The target is a glyoxalase/bleomycin resistance protein/dioxygenase from Pseudomonadota.

Target sequence: MQEQHAQTAGADHIGLTVGDLEQSRRFFVECLGWQVIGGVPAYPAVFVSDGTVGLSLWEVDKSATPVAFDRRKNIGLHHLALKVPDASTLQSVYARVSTWPGVQTEFAPEPVAAGGSRMHCMVREPGGTRLEFVCTLTD

Starting minibinder sequence: SRKRELARRLVDRMIAKLKADGDFSSEAFSKLYVKYKAEFGLDQEVLDYIVEMLMNEMMSDFRRNPKNSPFSKAAALERQ

The predicted pose of the binder on its target:
């Protein structure tokens, strides 16, 4: 019997349209320590990466009133979950993120499920999208 | 599509120019983007394709050689 495995190996990158590109860029770069790997300032758009996954960040069309992020009303992104390596990092990331200008906390670090091995927290980043930070407790 | 084909041709032209000048900075390709937008009267759909294709070139460049590829090196310098 031959076991089937996934034909993909994780996300290469994700594109996000955000309400304020500069605020989102600063959040990922300055708060989370990501690096800029490209962009087209005149559009505008920027590409950032943590070394594993890339995010292309695109500024929403400002010529009209943008449609805000809404996980229930808008077909598309419900949230984006980013791995952190351990519970200590989750706590320190949360401490930096929750006090960052323009960030709105949904919930602080808590277990994903009772008796489970995963911890997470959820915020809305300054560009308006929902981000989850998640770790698996080792050992 | 015809719009996507046009965008591809213009992006290839932009890349060739950046190579010829030895300048892969965000300023260099932003100037080309603005120039071509004006010169060819490009509609928004073509402009969107151009930017998506340029971003794909930058991602491909990053994945190929994050430290030494032209776009990656220019991006790293701009962080300073």
């Amino acid at each position: 019997m031959q076991e089937q495995h996934a034909q993909t190996a994780g996300a290469d990158h994700i594109g996000l349209t955000v309400g304020d590109l500069e605020q989102s860029r600063r959040f990922f770069v300055e708060c989370l320590g990501w690096q800029v790997i490209g962009g087209v300032p005149a559009y505008p758009a920027v590409f950032v990466s943590d070394g594993t996954v890339g995010l292309s960040l695109w500024e929403v069309d400002k010529s009209a009133t943008p449609v805000a992020f809404d996980r229930r009303k808008n077909i598309g992104l419900h949230h984006l979950a980013l791995k952190v390596p351990d519970a200590s990092t989750l706590q320190s990331v949360y401490a930096r993120v929750s006090t960052w200008p323009g960030v709105q906390t949904e919930f602080a670090p808590e277990p994903v499920a009772a008796g489970g091995s995963r911890m997470h927290c959820m915020v809305r980043e300054p560009g308006g999208t929902r981000l989850e930070f998640v770790c698996t407790l080792t050992d | 599509s015809r719009k996507r084909e046009l965008a591809r041709r213009l992006v290839d032209r932009m890349i060739a120019k950046l190579k010829a000048d030895g300048d892969f900075s965000s300023e260099a390709f932003s100037k080309l983007y603005v120039k071509y937008k004006a010169e060819f009267g490009l509609d928004q759909e073509v402009l969107d394709y151009i930017v998506e294709m340029l971003m794909n070139e930058m991602m491909s460049d990053f994945r190929r050689n994050p430290k030494n590829s032209p776009f990656s090196k220019a991006a790293a310098l701009e962080r300073q």

All structures, gains, losses and ties described here are computed estimates, not measurements.

Trial 1. With the starting design as the reference, what does the swap D48F in binder helix 3 do?

Result: The design ranks lower. Binder D48 hydrogen-bonds to target Y43, whereas phenylalanine only rests against that tyrosine. The nonpolar contact seems a poor trade for the hydrogen bond.

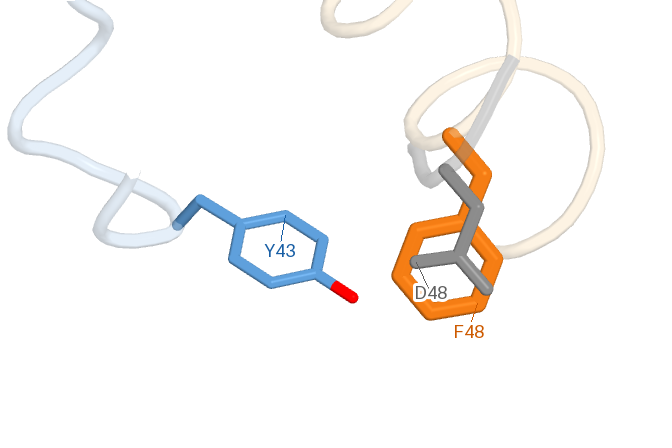
D48F beside target Y43, with the old side chain in gray, the new one in orange and the target in blue. Only one of the repeated predictions is pictured each time, with dashes for its possible hydrogen bonds; some don't hold up in repeat predictions, and the text doesn't count them.

Trial 2. How does V51L, which adds a carbon to a helix 3 side chain, compare?

Result: It scores below the reference. Leucine touches target V40, Y43 and W58, just as valine does, but its neighbours suffer: binder Y33 and D48 lose their hold on target Y43, and binder L54 leaves target V40. Despite new contacts elsewhere, the longer side chain probably crowds a snug site.

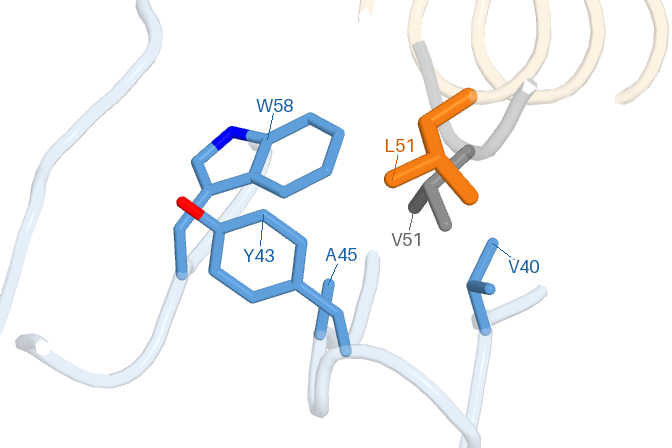
V51L among target V40, Y43, A45 and W58.

Trial 3. What happens when S26G removes a side chain from helix 2?

Result: The ranking is about the same, and the reference stays. Serine lies against target P41, while glycine only grazes target G39 and P41. Binder S30 gains a hydrogen bond to the backbone of target A42 as binder F29 leaves target G39 and V40, so gains and losses may cancel.

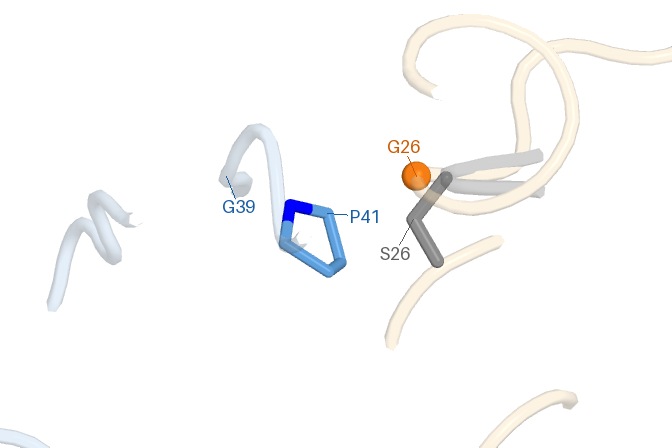
S26G near target G39 and P41.

Trial 4. What does A75I+R79W, a pair of hydrophobic swaps in helix 4, bring?

Result: It scores about level with the reference and is not kept. Binder I75 extends alanine's contact with target V36 to I37. Binder W79 settles against target R25 and V36, where arginine hardly reaches the surface. Shifts in helix 3 may offset this, including the loss of binder R63's hydrogen bond to the backbone of target T52.

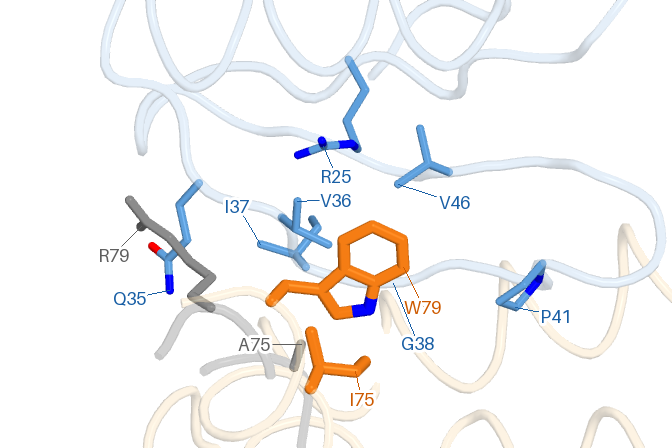
A75I+R79W with nearby target residues, including R25, V36 and I37.

Trial 5. How does the design respond to M55Q, which puts an amide in helix 3?

Result: Predicted binding is essentially unchanged, so the reference stands. Methionine spreads across target G39, A45, V46, F47, S56 and W58. Glutamine covers only F47 and S56 of these, but hydrogen-bonds to the serine, which plausibly compensates for its smaller footprint.

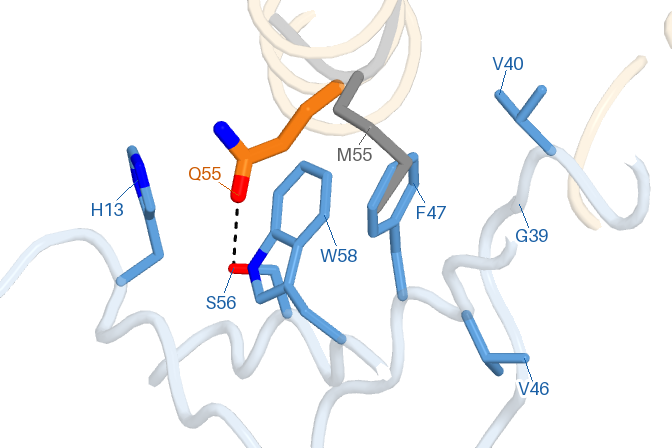
M55Q facing target residues that include F47, S56 and W58.

Trial 6. What follows from D48W+A75H, which places rings in helices 3 and 4?

Result: The design is far less likely to bind, by the model. In the reference, binder D48 bonds to target Y43 and binder A75 touches target V36. The variant cannot be placed reliably on the target, so there are no new contacts to read, and neither swap can be singled out.

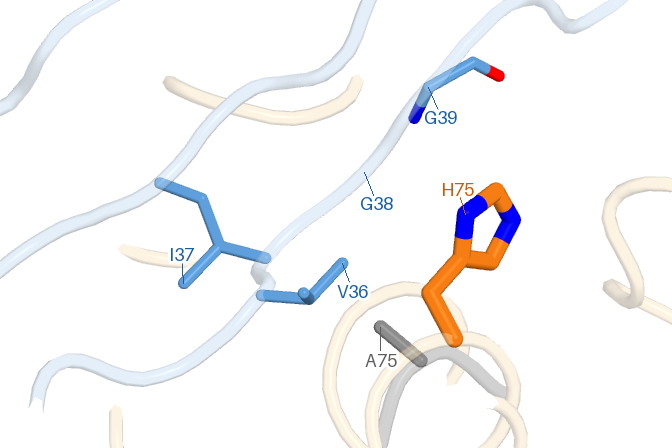
A75H beside target V36, I37, G38 and G39.

Trial 7. Where does F29Y+D48Y, with new tyrosines in helices 2 and 3, rank?

Result: It ranks lower than the reference. Binder F29 touches target G39 and V40; Y29 keeps to G39 and hydrogen-bonds to its backbone. Binder Y48 leans on target Y43 without aspartate's hydrogen bond, and binder Y33 loses that same partner. Trial 1 makes position 48 a suspect, although this pair does not separate the effects.

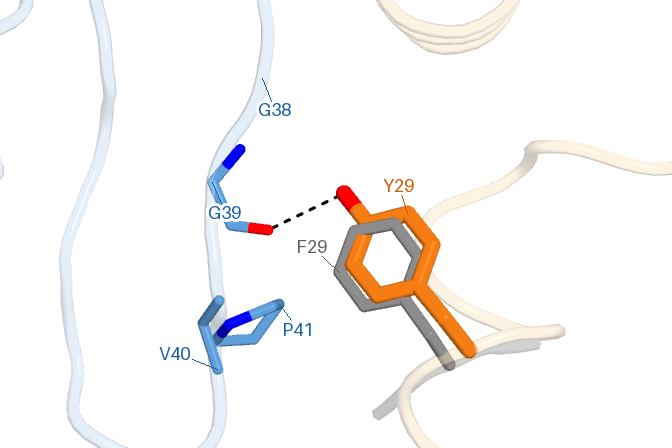
F29Y next to target G38, G39, V40 and P41.

Trial 8. What is the effect of M55L+R63I, which gives helix 3 two branched hydrophobic side chains?

Result: The modelled interface deteriorates. Leucine retains only target G39 and W58 from methionine's broad patch. Binder R63 forms a salt bridge with target D12 and hydrogen bonds to the backbone of target D12 and T52, while isoleucine finds no lasting partner. Either loss could account for the drop.

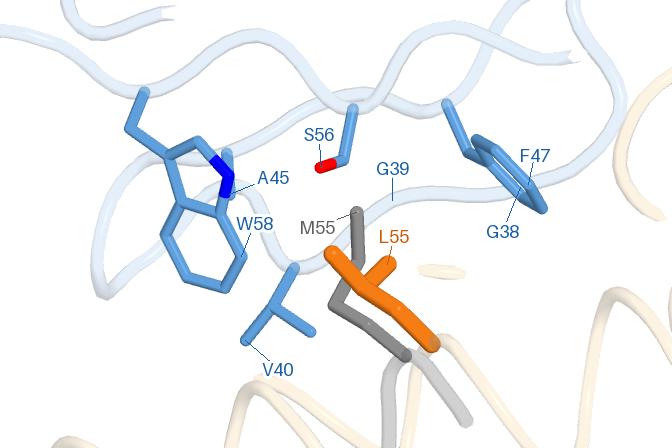
M55L with surrounding target residues, including G39, F47, S56 and W58.

Trial 9. How does M55Q+M59F, a turn apart on helix 3, fare?

Result: It ranks higher and becomes the reference. Binder Q55 again trades breadth for a hydrogen bond to target S56. Binder F59 keeps methionine's contacts with target H13 and F47 and adds target I37 and G54, suggesting that a flat ring covers these strands more fully. Binder M58 also reaches target F47, and binder S72 bonds to the backbone of target I37. Since M55Q alone is neutral, M59F appears to make the difference, perhaps with the glutamine's help.

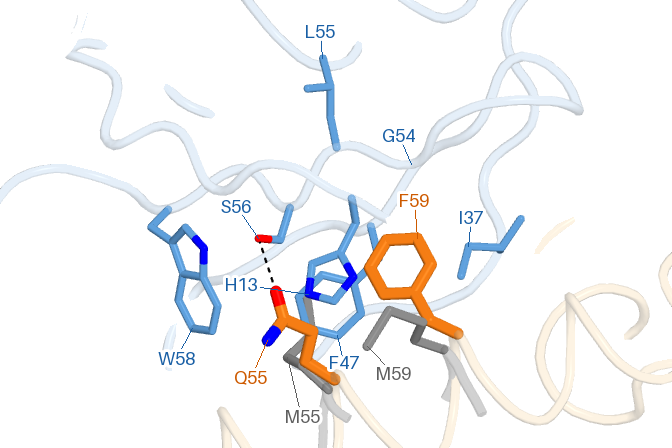
M55Q+M59F over target residues that include H13, I37, F47, G54 and S56.

Trial 10. What does R79W in helix 4 do by itself on this reference?

Result: The swap is predicted to strengthen binding and is carried forward. Here binder R79 sits against target R25, bringing positive charges together. Tryptophan lies against target R25 and V36, probably relieving repulsion while burying more surface. The tie in trial 4 may reflect the accompanying A75I or the different reference, in which the arginines are not in contact.

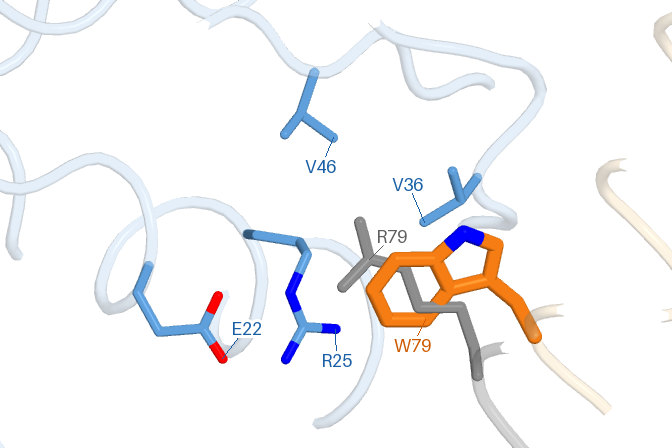
R79W near target E22, R25, V36 and V46.

Trial 11. What comes of making helix 3 more polar with M58Q+F59R?

Result: The design scores far below the reference. Binder M58 covers target G38, G39 and F47, and binder F59 covers target H13, I37, F47 and G54. No trustworthy arrangement emerges for the variant. Burying an amide and a charge on this largely nonpolar patch is likely costly, but that is an inference from chemistry alone.

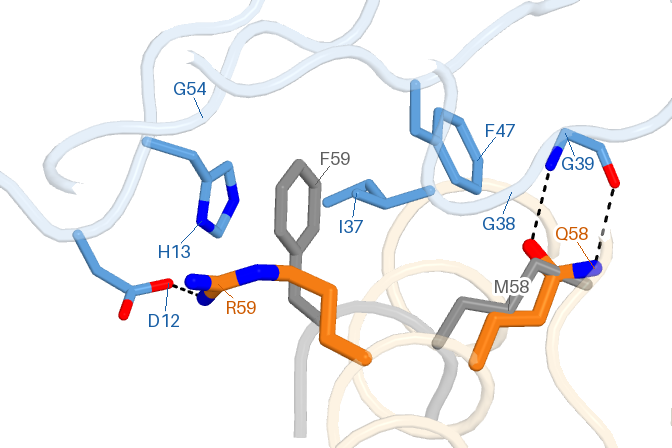
M58Q+F59R with target residues including H13, I37, G38, G39 and F47.

Trial 12. What happens when F29V shrinks a side chain in helix 2?

Result: The modelled interface improves, making this the new reference. Phenylalanine presses on target G39 and V40, which valine merely brushes. Meanwhile binder S30 gains a hydrogen bond to the backbone of target A42, and binder A75 regains target V36. The smaller residue may let the helix seat better, though the same S30 bond appears in trial 3 without a net benefit.

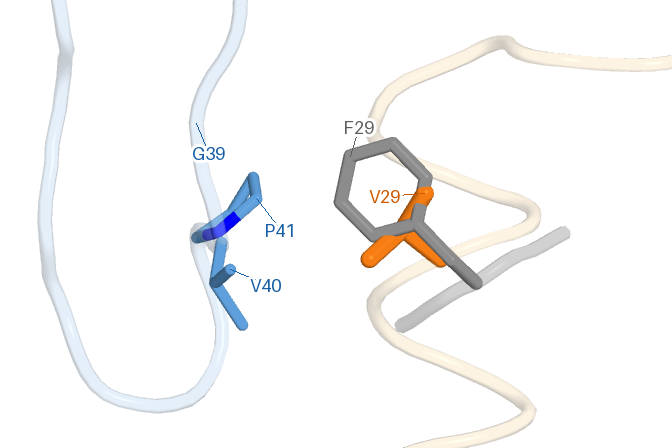
F29V beside target G39, V40 and P41.

Trial 13. How does S30F, at the next position in helix 2, compare?

Result: It ranks far lower. Phenylalanine touches target P41 and A42 but has no hydroxyl to replace serine's bond to the A42 backbone. Binder Y33 also loses target Y43, so the ring's bulk may disturb its surroundings too.

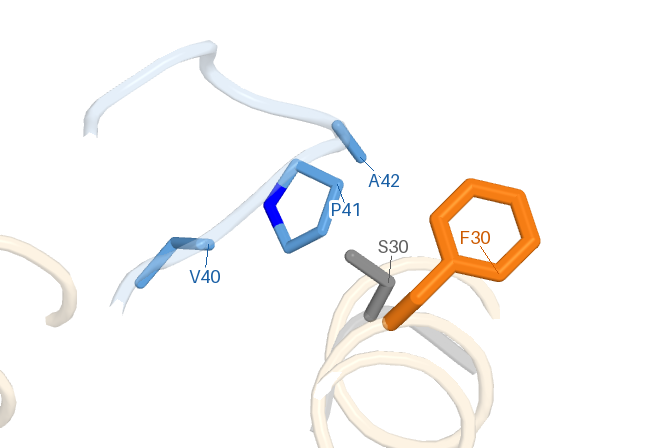
S30F alongside target V40, P41 and A42.

Trial 14. What changes when S72A removes a hydroxyl from helix 4?

Result: The two designs score about the same, and serine stays. Both side chains rest on target I37, which suggests that the hydroxyl is dispensable here. Binder F62 loses its contact with target G51 at no evident cost.

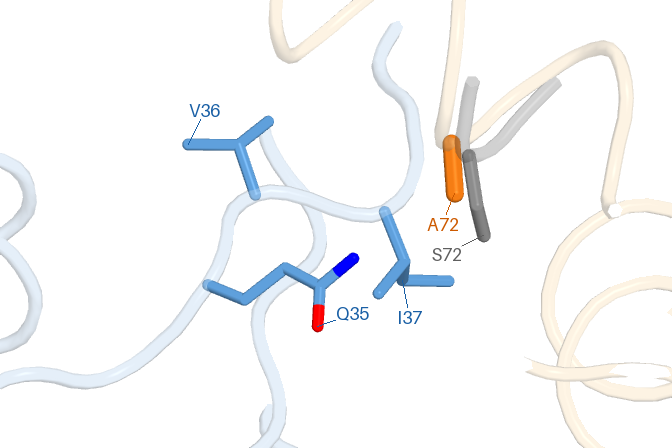
S72A near target Q35, V36 and I37.

Trial 15. What about F71N, which exchanges a ring for an amide in helix 4?

Result: This swap is predicted to weaken binding. Phenylalanine only skims target I37, and asparagine makes no stable contact. Further along, however, binder A75 loses target V36, and binder W79 loses target R25 and V36, even as helix 2 gains contacts. The ring may help hold helix 4 in position.

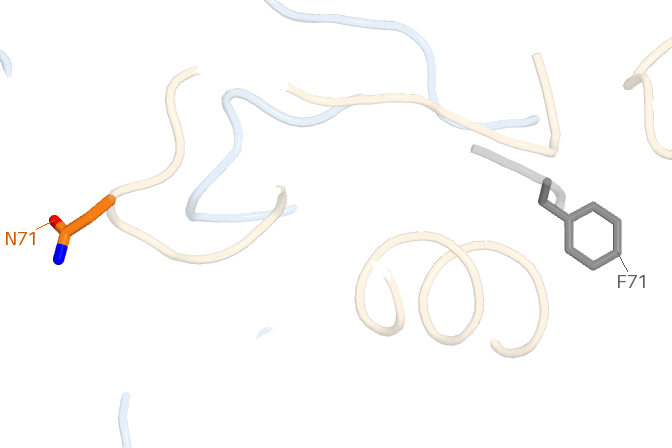
F71N, with the old binder laid onto the new pose and no target residue close enough to draw.

Trial 16. How does S30L, an aliphatic swap in helix 2, turn out?

Result: By the model, the design is much less likely to bind. Leucine touches target A42 but gives up serine's hydrogen bond to its backbone, and binder A75 slips off target V36. Together with S30F, this points to a need for a small hydrogen-bonding residue at binder position 30.

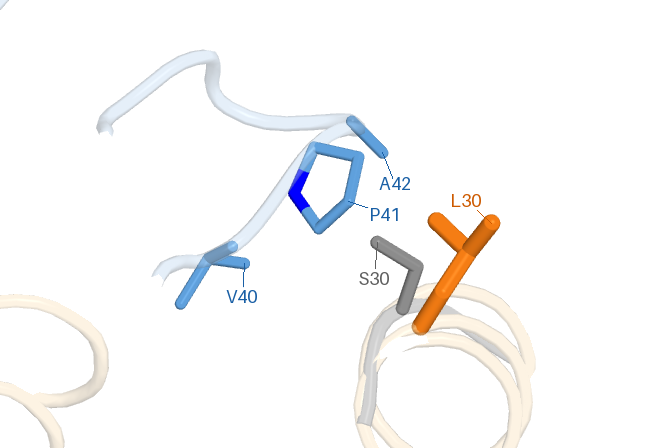
S30L next to target V40, P41 and A42.

Trial 17. What does Y33I, a turn further along helix 2, do?

Result: It scores below the reference. Tyrosine spans target V40, A42 and Y43, of which isoleucine reaches only V40. Binder Q55 picks up target W58, but this apparently cannot make up for the ring's lost reach.

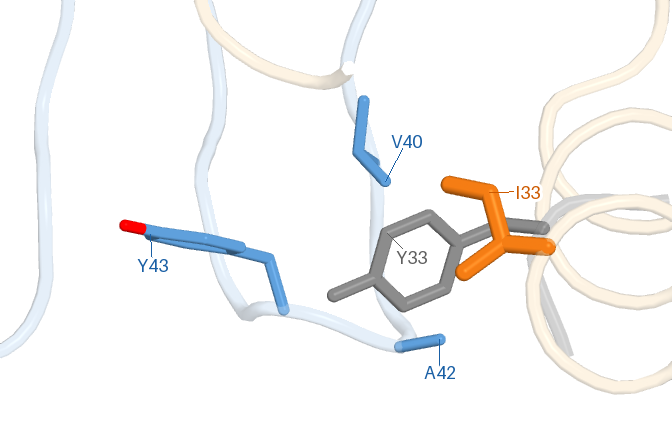
Y33I with target V40, A42 and Y43.

The best design overall comes from trial 12. It carries F29V+M55Q+M59F+R79W, ranks far higher than the start and has a confidently predicted interface.

Final sequence: SRKRELARRLVDRMIAKLKADGDFSSEAVSKLYVKYKAEFGLDQEVLDYIVEMLQNEMFSDFRRNPKNSPFSKAAALEWQ

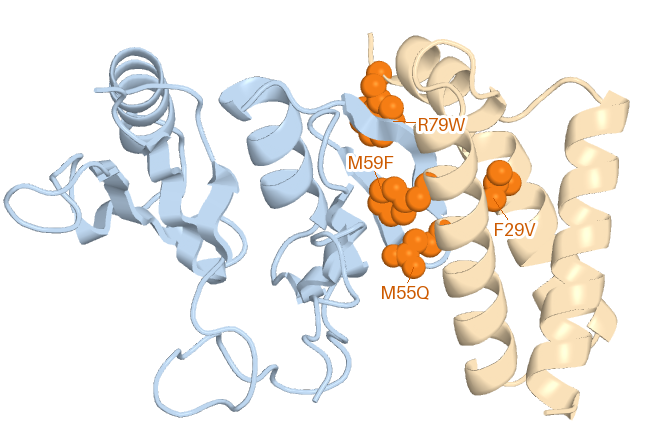
The final complex, with the target in pale blue, the binder in pale orange and the side chains that differ from the start as orange spheres.

Against this target, the predictions favor a helix 3 with a mostly hydrophobic middle and polar anchors at either end. Binder V51, L54, M58, F59 and F62 cover the target strands around I37, V40, F47 and W58, with valine preferred to leucine at 51 and phenylalanine to methionine at 59. Binder position 55 accepts methionine or a glutamine that bonds to target S56. The anchors are binder D48, paired with target Y43, and binder R63, paired with target D12, although R63 is never changed alone.

In helix 2, the predictions favor a compact valine at 29, a serine at 30 to bond with the backbone of target A42, and a tyrosine at 33 to reach target Y43. In helix 4, they favor tryptophan at 79 against target R25 and V36, along with phenylalanine at 71, while serine and alanine serve about equally at 72.

The changes to avoid are bulky hydrophobic residues at binder position 30, aromatic rings at 48, polar replacements at 58 and 59 together, and a positive charge beside target R25. Added bulk is favored where it extends contact over the target's strands, and disfavored where it costs a hydrogen bond to the target loop holding A42 and Y43.